Engineer: The target is an anti-sigma factor antagonist from a Clostridia bacterium: MIRIEHRQDRLVVFLEGELTFYNSSEIKEQIKREITGNEEQLILEFSGLTMIDSSGVGIIISLLKKMNGKDLVVVAPPPKIARVLEITRINQIVPIVGTLDEAYQK

The starting nanobody, numbered sequentially along its chain: DVQLVESGGGLVQAGGSLGLSCAASGTVFRDDPMGWYRQAPGKQREMVATSLDERNHRYADSAKGRFTISRDNAKNTVYLQMNSLKPEDTAVYYCNYMSFSEGGPPQDYWGQGTQVTVSS

A model of the two together, with the target as the first chain:
Amino acid sequence: MIRIEHRQDRLVVFLEGELTFYNSSEIKEQIKREITGNEEQLILEFSGLTMIDSSGVGIIISLLKKMNGKDLVVVAPPPKIARVLEITRINQIVPIVGTLDEAYQK
Amino acid sequence: DVQLVESGGGLVQAGGSLGLSCAASGTVFRDDPMGWYRQAPGKQREMVATSLDERNHRYADSAKGRFTISRDNAKNTVYLQMNSLKPEDTAVYYCNYMSFSEGGPPQDYWGQGTQVTVSS
Repeated sequence: MIRIEHRQDRLVVFLEGELTFYNSSEIKEQIKREITGNEEQLILEFSGLTMIDSSGVGIIISLLKKMNGKDLVVVAPPPKIARVLEITRINQIVPIVGTLDEAYQK
Repeated sequence: DVQLVESGGGLVQAGGSLGLSCAASGTVFRDDPMGWYRQAPGKQREMVATSLDERNHRYADSAKGRFTISRDNAKNTVYLQMNSLKPEDTAVYYCNYMSFSEGGPPQDYWGQGTQVTVSS
């Protein structure tokens, strides 16, 4: 399940449940449809995420490419999710912060 | 299977420039990240620059403004142009390819490394 909010020049995506092989393409396309090119930041809010696999991690890369040099930030991944992002080295490519306020200050 | 071969390392004076290249052979997808990491003695390996595709690149703060990554998908080759080199850039530079496939675990491939030494 996802919830997408337009907040001025930001797109904020709240993810809940799983982001895996079974749903990642649909979730990716839902987010991409909301990217108009006027956004300066995409925020992926992960606090409700319970599971991520390699297909889910691949979505982060695809969305980063869609942002075309503009900012993408991951917010509040639970420890298990944060570990997957570390193992895949996404944490070296994409900023990971603890709160929405921290993402806004980017 | 993927094999990565780096070239272009060497000794250079501070303020100088050096270009690295990395040719990949085997099954390489244009949409998978390729990039450069470095490891100085006694330090952890760190990202320097990553090419997500021919147009989308990320840089470590230490590299911004001095280093430029580029990618030629027709040749499965990634390049790193390093300018304004400093002694602290001295490290072994490694090429990386990470394969993301739907439903499968990511696979991580590294080159043998090429030494870059910047003298004062």

Where do they meet?

Analyst: On a mostly helical face. The nanobody's CDR2 covers target I61, L64 and K65, CDR3 reaches target S54 and V57, and framework and CDR3 residues surround target loop residue R89. All structures and binding outcomes here are computed estimates, not measurements.

Engineer: Would swapping the start for M98Q+F100L+P106Y improve predicted binding?

Analyst: Yes, a predicted improvement, so this becomes the baseline. In CDR3, Q98 hydrogen-bonds to the backbone of target T88, which methionine only grazed. L100 adds target S54 to its V57 contact, while Y106 trades target S54 for T88. No single mutation can claim the credit.

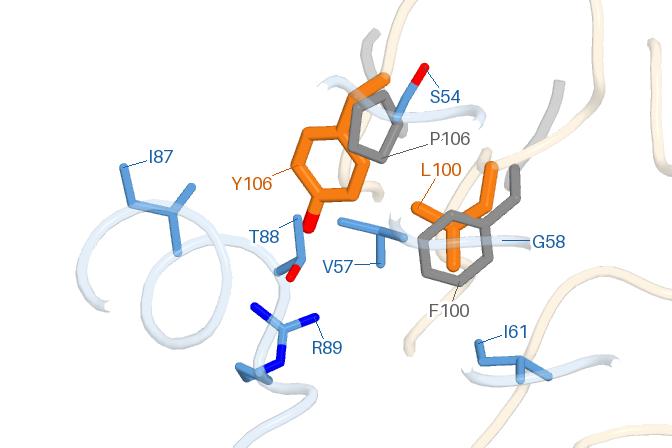
F100L+P106Y near target S54, V57 and T88, with old side chains gray, new ones orange and target residues blue. Here and below, any dashes link polar atoms that lie close in one sampled model; only those that persist from model to model count as bonds in the text.

Engineer: Does the N96Q mutant bind less or more avidly than the baseline?

Analyst: Less avidly, by prediction. N96 in CDR3 and framework Y37 both lose their hydrogen bonds to target R89. The longer amide probably fits poorly there.

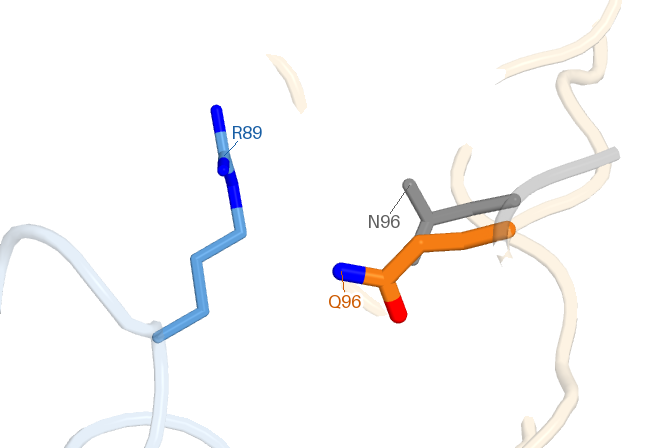
N96Q beside target R89.

Engineer: If G103L were made, would binding suffer?

Analyst: Yes, in the model. Both residues only brush target F21, so contacts explain little. CDR3 may need glycine's backbone freedom.

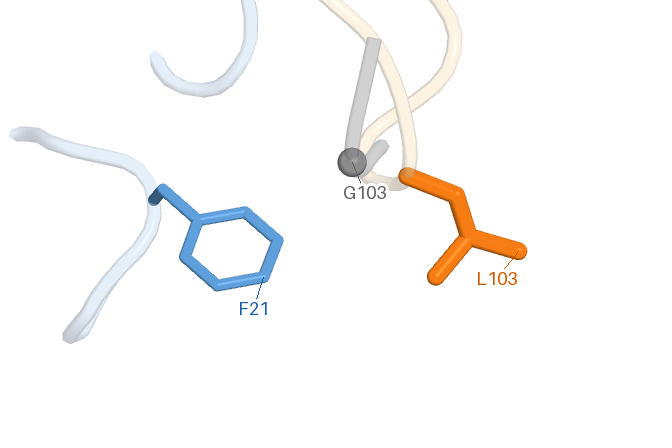
G103L beside target F21.

Engineer: How would you describe the impact of D53S+N56D+L100M?

Analyst: Strongly negative, most likely. In CDR2, S53 gives up aspartate's salt bridge and packing with target K65, though D56 still touches that lysine. M100 keeps target V57 but loses S54. Any of these could contribute.

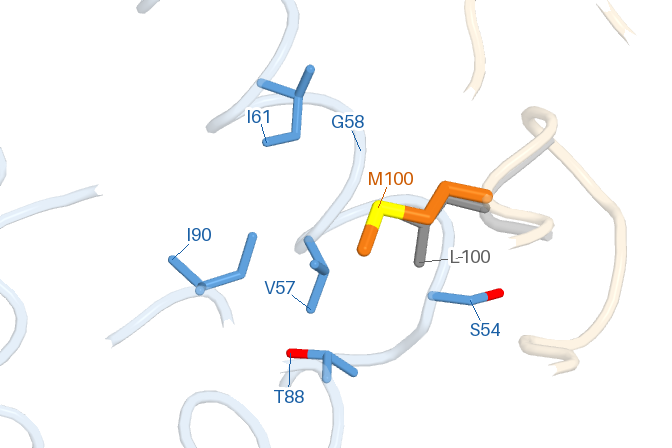
L100M near target S54, V57 and I61.

Engineer: What would you expect D53I alone to do?

Analyst: Probably weaken binding greatly. No reliable complex emerges. Isoleucine cannot pair with the charge of target K65, which suggests the aspartate matters in its own right.

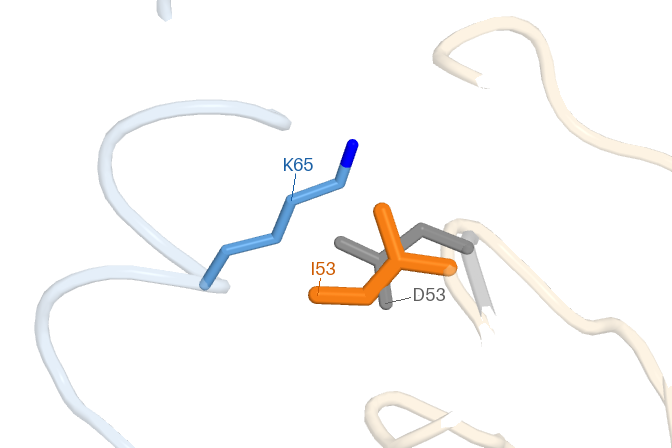
D53I, overlaid on the baseline pose, beside target K65.

Engineer: Is R58W something I'd regret ordering?

Analyst: Probably; predicted binding gets worse. This CDR2 position lies against target L64 and I93 with either side chain, so the contacts leave the loss unexplained.

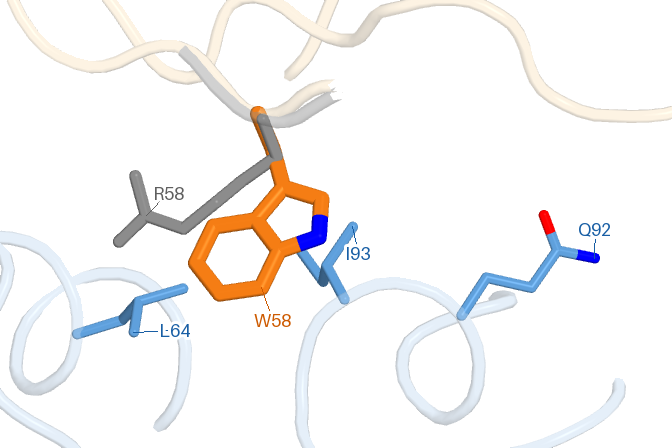
R58W near target L64, Q92 and I93.

Engineer: Would T50N+N96R+L100H improve on the baseline?

Analyst: No, a major predicted setback, with no trustworthy pose. Arginine would bring a positive charge up to target R89, where N96 made a hydrogen bond, and histidine would put polarity against target V57. T50 only skimmed target I93. The effects can't be separated.

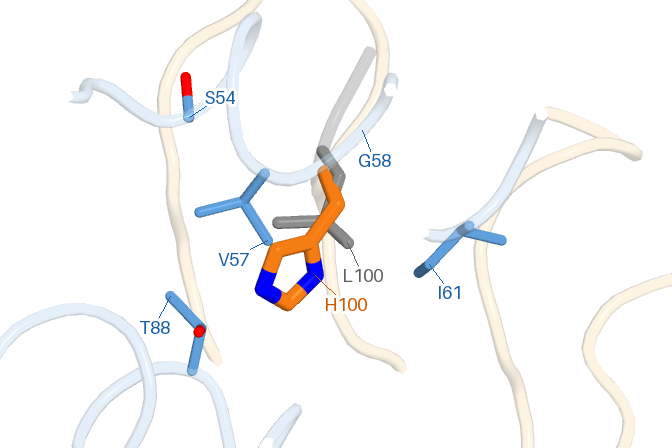
L100H, overlaid on the baseline pose, near target V57 and I61.

Engineer: Does the Y106F mutant bind less or more avidly?

Analyst: Less avidly, the model says. The ring keeps target T88 and even adds I87. The missing hydroxyl may matter, though no lost hydrogen bond shows why.

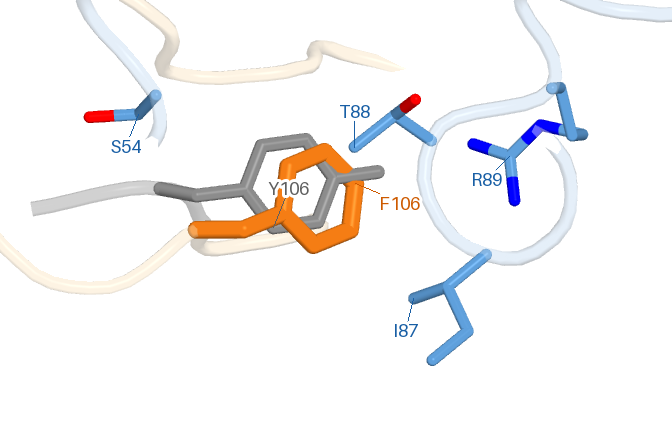
Y106F near target I87 and T88.

Engineer: Would binding suffer with D31G+Q98L+Y106R?

Analyst: Yes, it is expected to. In CDR1, the baseline's D31 forms a salt bridge with target K65, while G31 offers just a backbone hydrogen bond. L98 and R106 both touch target T88, but glutamine's hydrogen bond is gone. Those polar losses may outweigh the added packing.

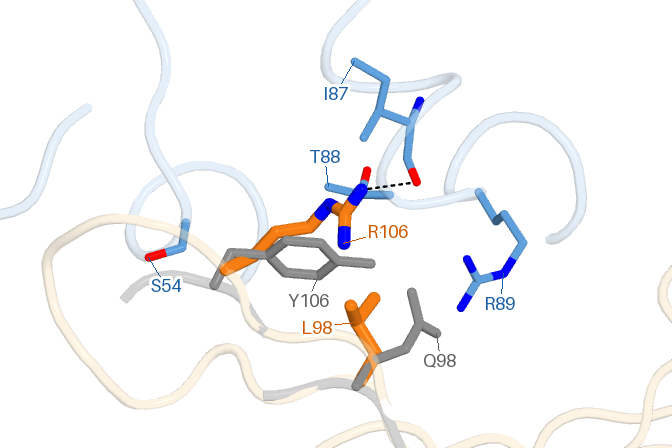
Q98L+Y106R near target S54 and T88.

Engineer: What is the impact of D53Y+L100I+P105L?

Analyst: Very negative, most likely; the model finds no dependable placement. P105 made little contact, and isoleucine changes the shape facing target V57. Losing the charge opposite target K65 is a plausible cause, given D53I.

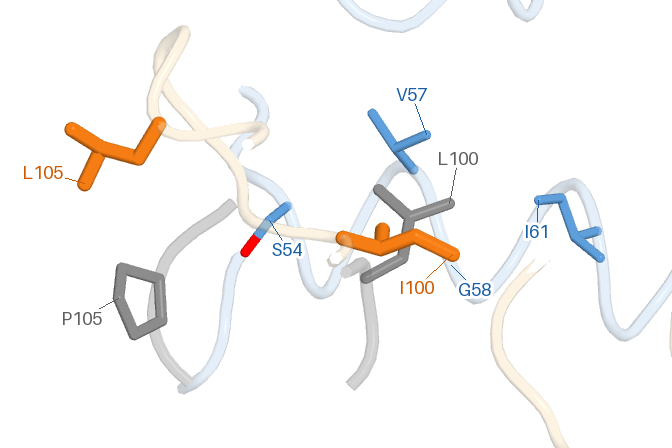
L100I+P105L, overlaid on the baseline pose, near target S54 and V57.

Engineer: What should D31Y do to binding, if anything?

Analyst: Probably weaken it sharply. The salt bridge to target K65 gives way to a backbone hydrogen bond, and a new bond from Y106 to target R89 doesn't compensate. Lost charge or added bulk could be responsible.

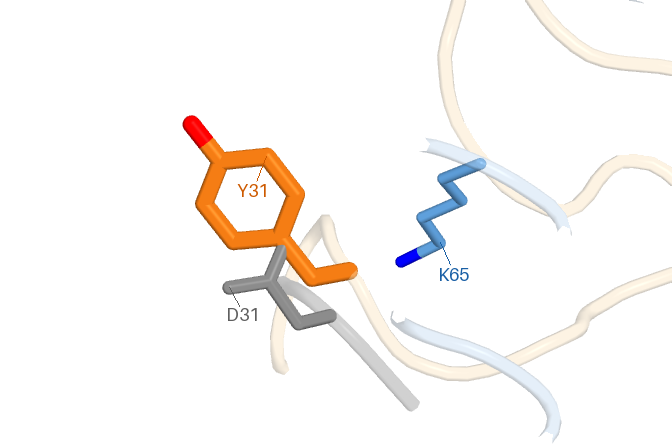
D31Y beside target K65.

Engineer: Would I regret ordering P33G+N96Y+Y106L?

Analyst: Probably; modelled binding gets much worse and the nanobody shifts. G33 in CDR1 abandons proline's contact with target I61. Y96 rests against target R89 without asparagine's hydrogen bond, and Y37 loses its bond too. L106 reaches target V57 and T88, apparently to little benefit.

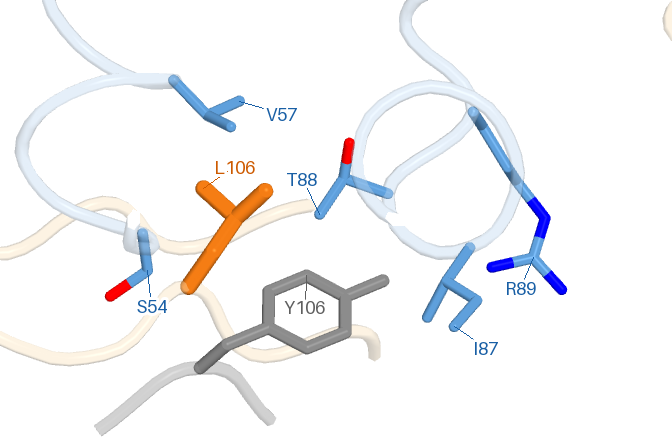
Y106L near target V57 and T88.

Engineer: Would swapping in D53E+R58Y+G104F help?

Analyst: No, it's a severe predicted setback, without a credible pose. Glutamate keeps the charge facing target K65 but lengthens the reach. Tyrosine puts a ring by target L64 and I93, and phenylalanine may distort the loop where G104's backbone bonded to target S54. The cause stays unresolved.

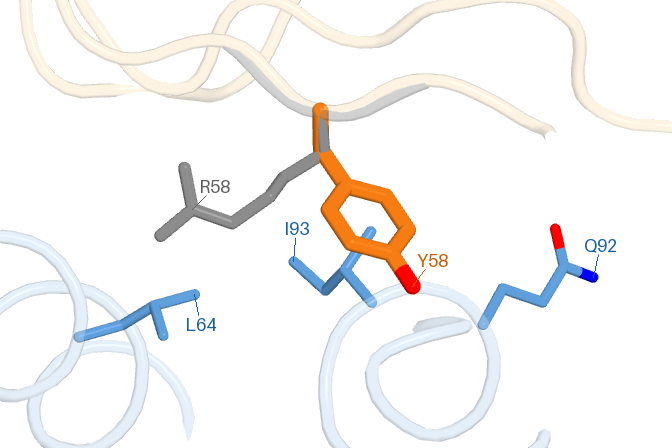
R58Y, overlaid on the baseline pose, near target L64 and I93.

Engineer: Does L52I+R58S+G103R bind less or more avidly?

Analyst: Far less avidly, by prediction, and its placement is uncertain. L52 in CDR2 sat against target I61 with its backbone bonded to target K65, and different branching might disturb that. Serine probably can't cover target L64 and I93, and G103 again loses its flexibility.

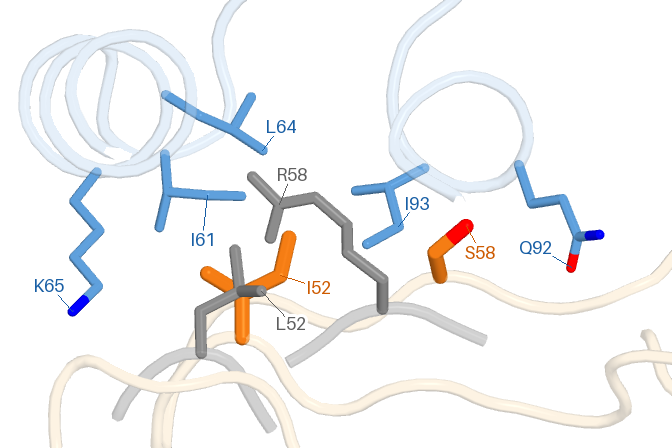
L52I+R58S near target I61, L64 and I93.

Engineer: If L100F were made, would binding suffer?

Analyst: No, predicted binding improves greatly, and this becomes the baseline. The ring keeps leucine's contacts with target S54 and V57 and adds I61 and T88, apparently filling a largely nonpolar patch. Since this restores the starting residue, the earlier gain probably came from Q98, Y106 or both.

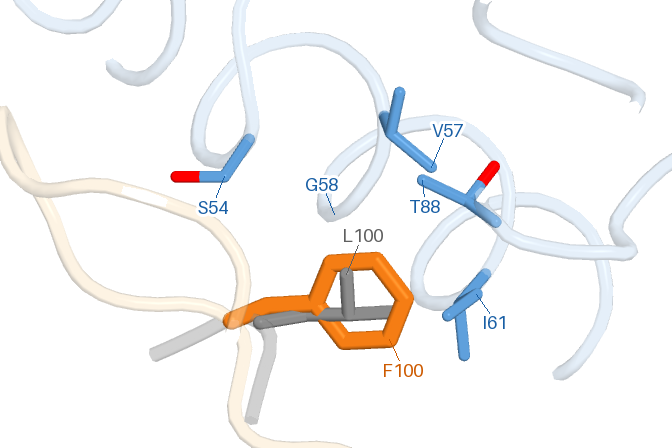
L100F near target V57, I61 and T88.

Engineer: How would you describe the impact of P33V+N56T+S101R?

Analyst: Positive, most likely, so all three join the baseline. V33 and T56 keep their predecessors' contacts with target I61 and K65, while R101 drops a backbone hydrogen bond to target S54. The gain may be indirect: binder E102 forms a salt bridge with target K28, and binder R55 hydrogen-bonds to target N68, although D31 loses its salt bridge.

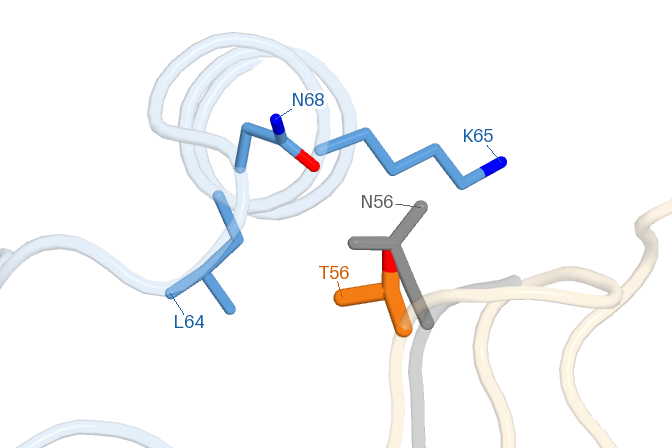
N56T near target L64, K65 and N68.

Engineer: What would you expect from D31E+R55T+R58W?

Analyst: Probably weaker binding. E31 loses aspartate's faint contact with target K65, and T55 loses the hydrogen bond to target N68. W58 adds target L64 and a bond to the backbone of I93, but evidently not enough to compensate.

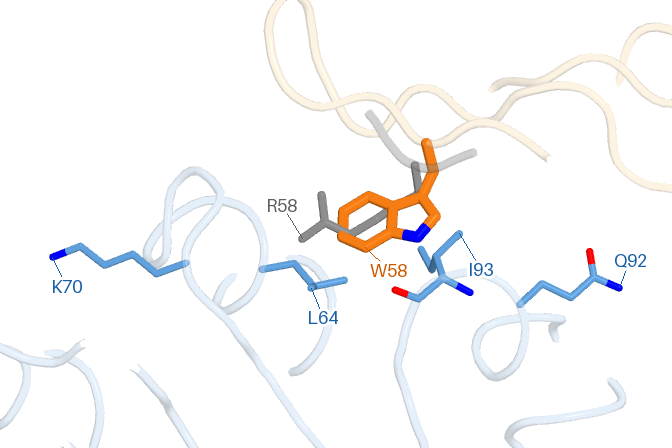
R58W near target L64 and I93.

Engineer: Is N96D+F100P+Y106L an order I'd regret?

Analyst: Probably; computed binding falls steeply. D96 turns the hydrogen bond with target R89 into a salt bridge, and L106 keeps tyrosine's contacts. But P100 touches only target I61, whereas phenylalanine also covered V57, G58, T88 and I90. That loss is the likeliest cause, though it isn't isolated.

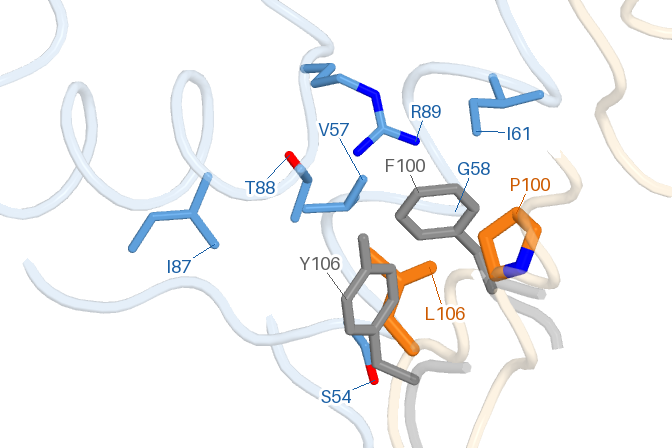
F100P+Y106L near target V57, I61 and T88.

Engineer: Which design comes out on top?

Analyst: The one with P33V+N56T+M98Q+S101R+P106Y relative to the start. It has a confidently modelled interface and far better predicted binding: DVQLVESGGGLVQAGGSLGLSCAASGTVFRDDVMGWYRQAPGKQREMVATSLDERTHRYADSAKGRFTISRDNAKNTVYLQMNSLKPEDTAVYYCNYQSFREGGPYQDYWGQGTQVTVSS

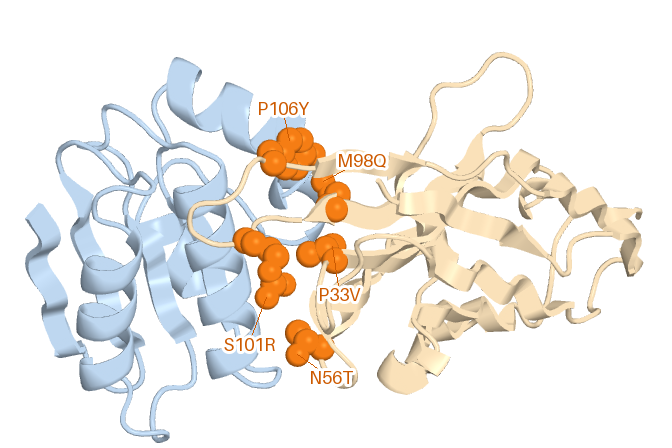
The final complex, target pale blue and nanobody pale orange, with side chains that differ from the start as orange spheres.

Engineer: So what does this target want from a binder?

Analyst: The predictions favor a large nonpolar ring, F100, over target V57, G58, I61, T88 and I90, with aliphatic V33 and L52 also against I61. They favor the short acidic D53 beside target K65, and Q98 and Y106 at target T88. Around target R89, they keep N96 and Y37 for hydrogen bonds, D108 for a salt bridge and W110 for packing. Binder R55 and E102 add polar contacts with target N68 and K28.

They argue against replacing binder D53, enlarging N96 or G103, shrinking F100, removing Y106's hydroxyl, or putting aromatic rings at binder positions 31 and 58. Extra contacts alone don't reliably improve predicted binding.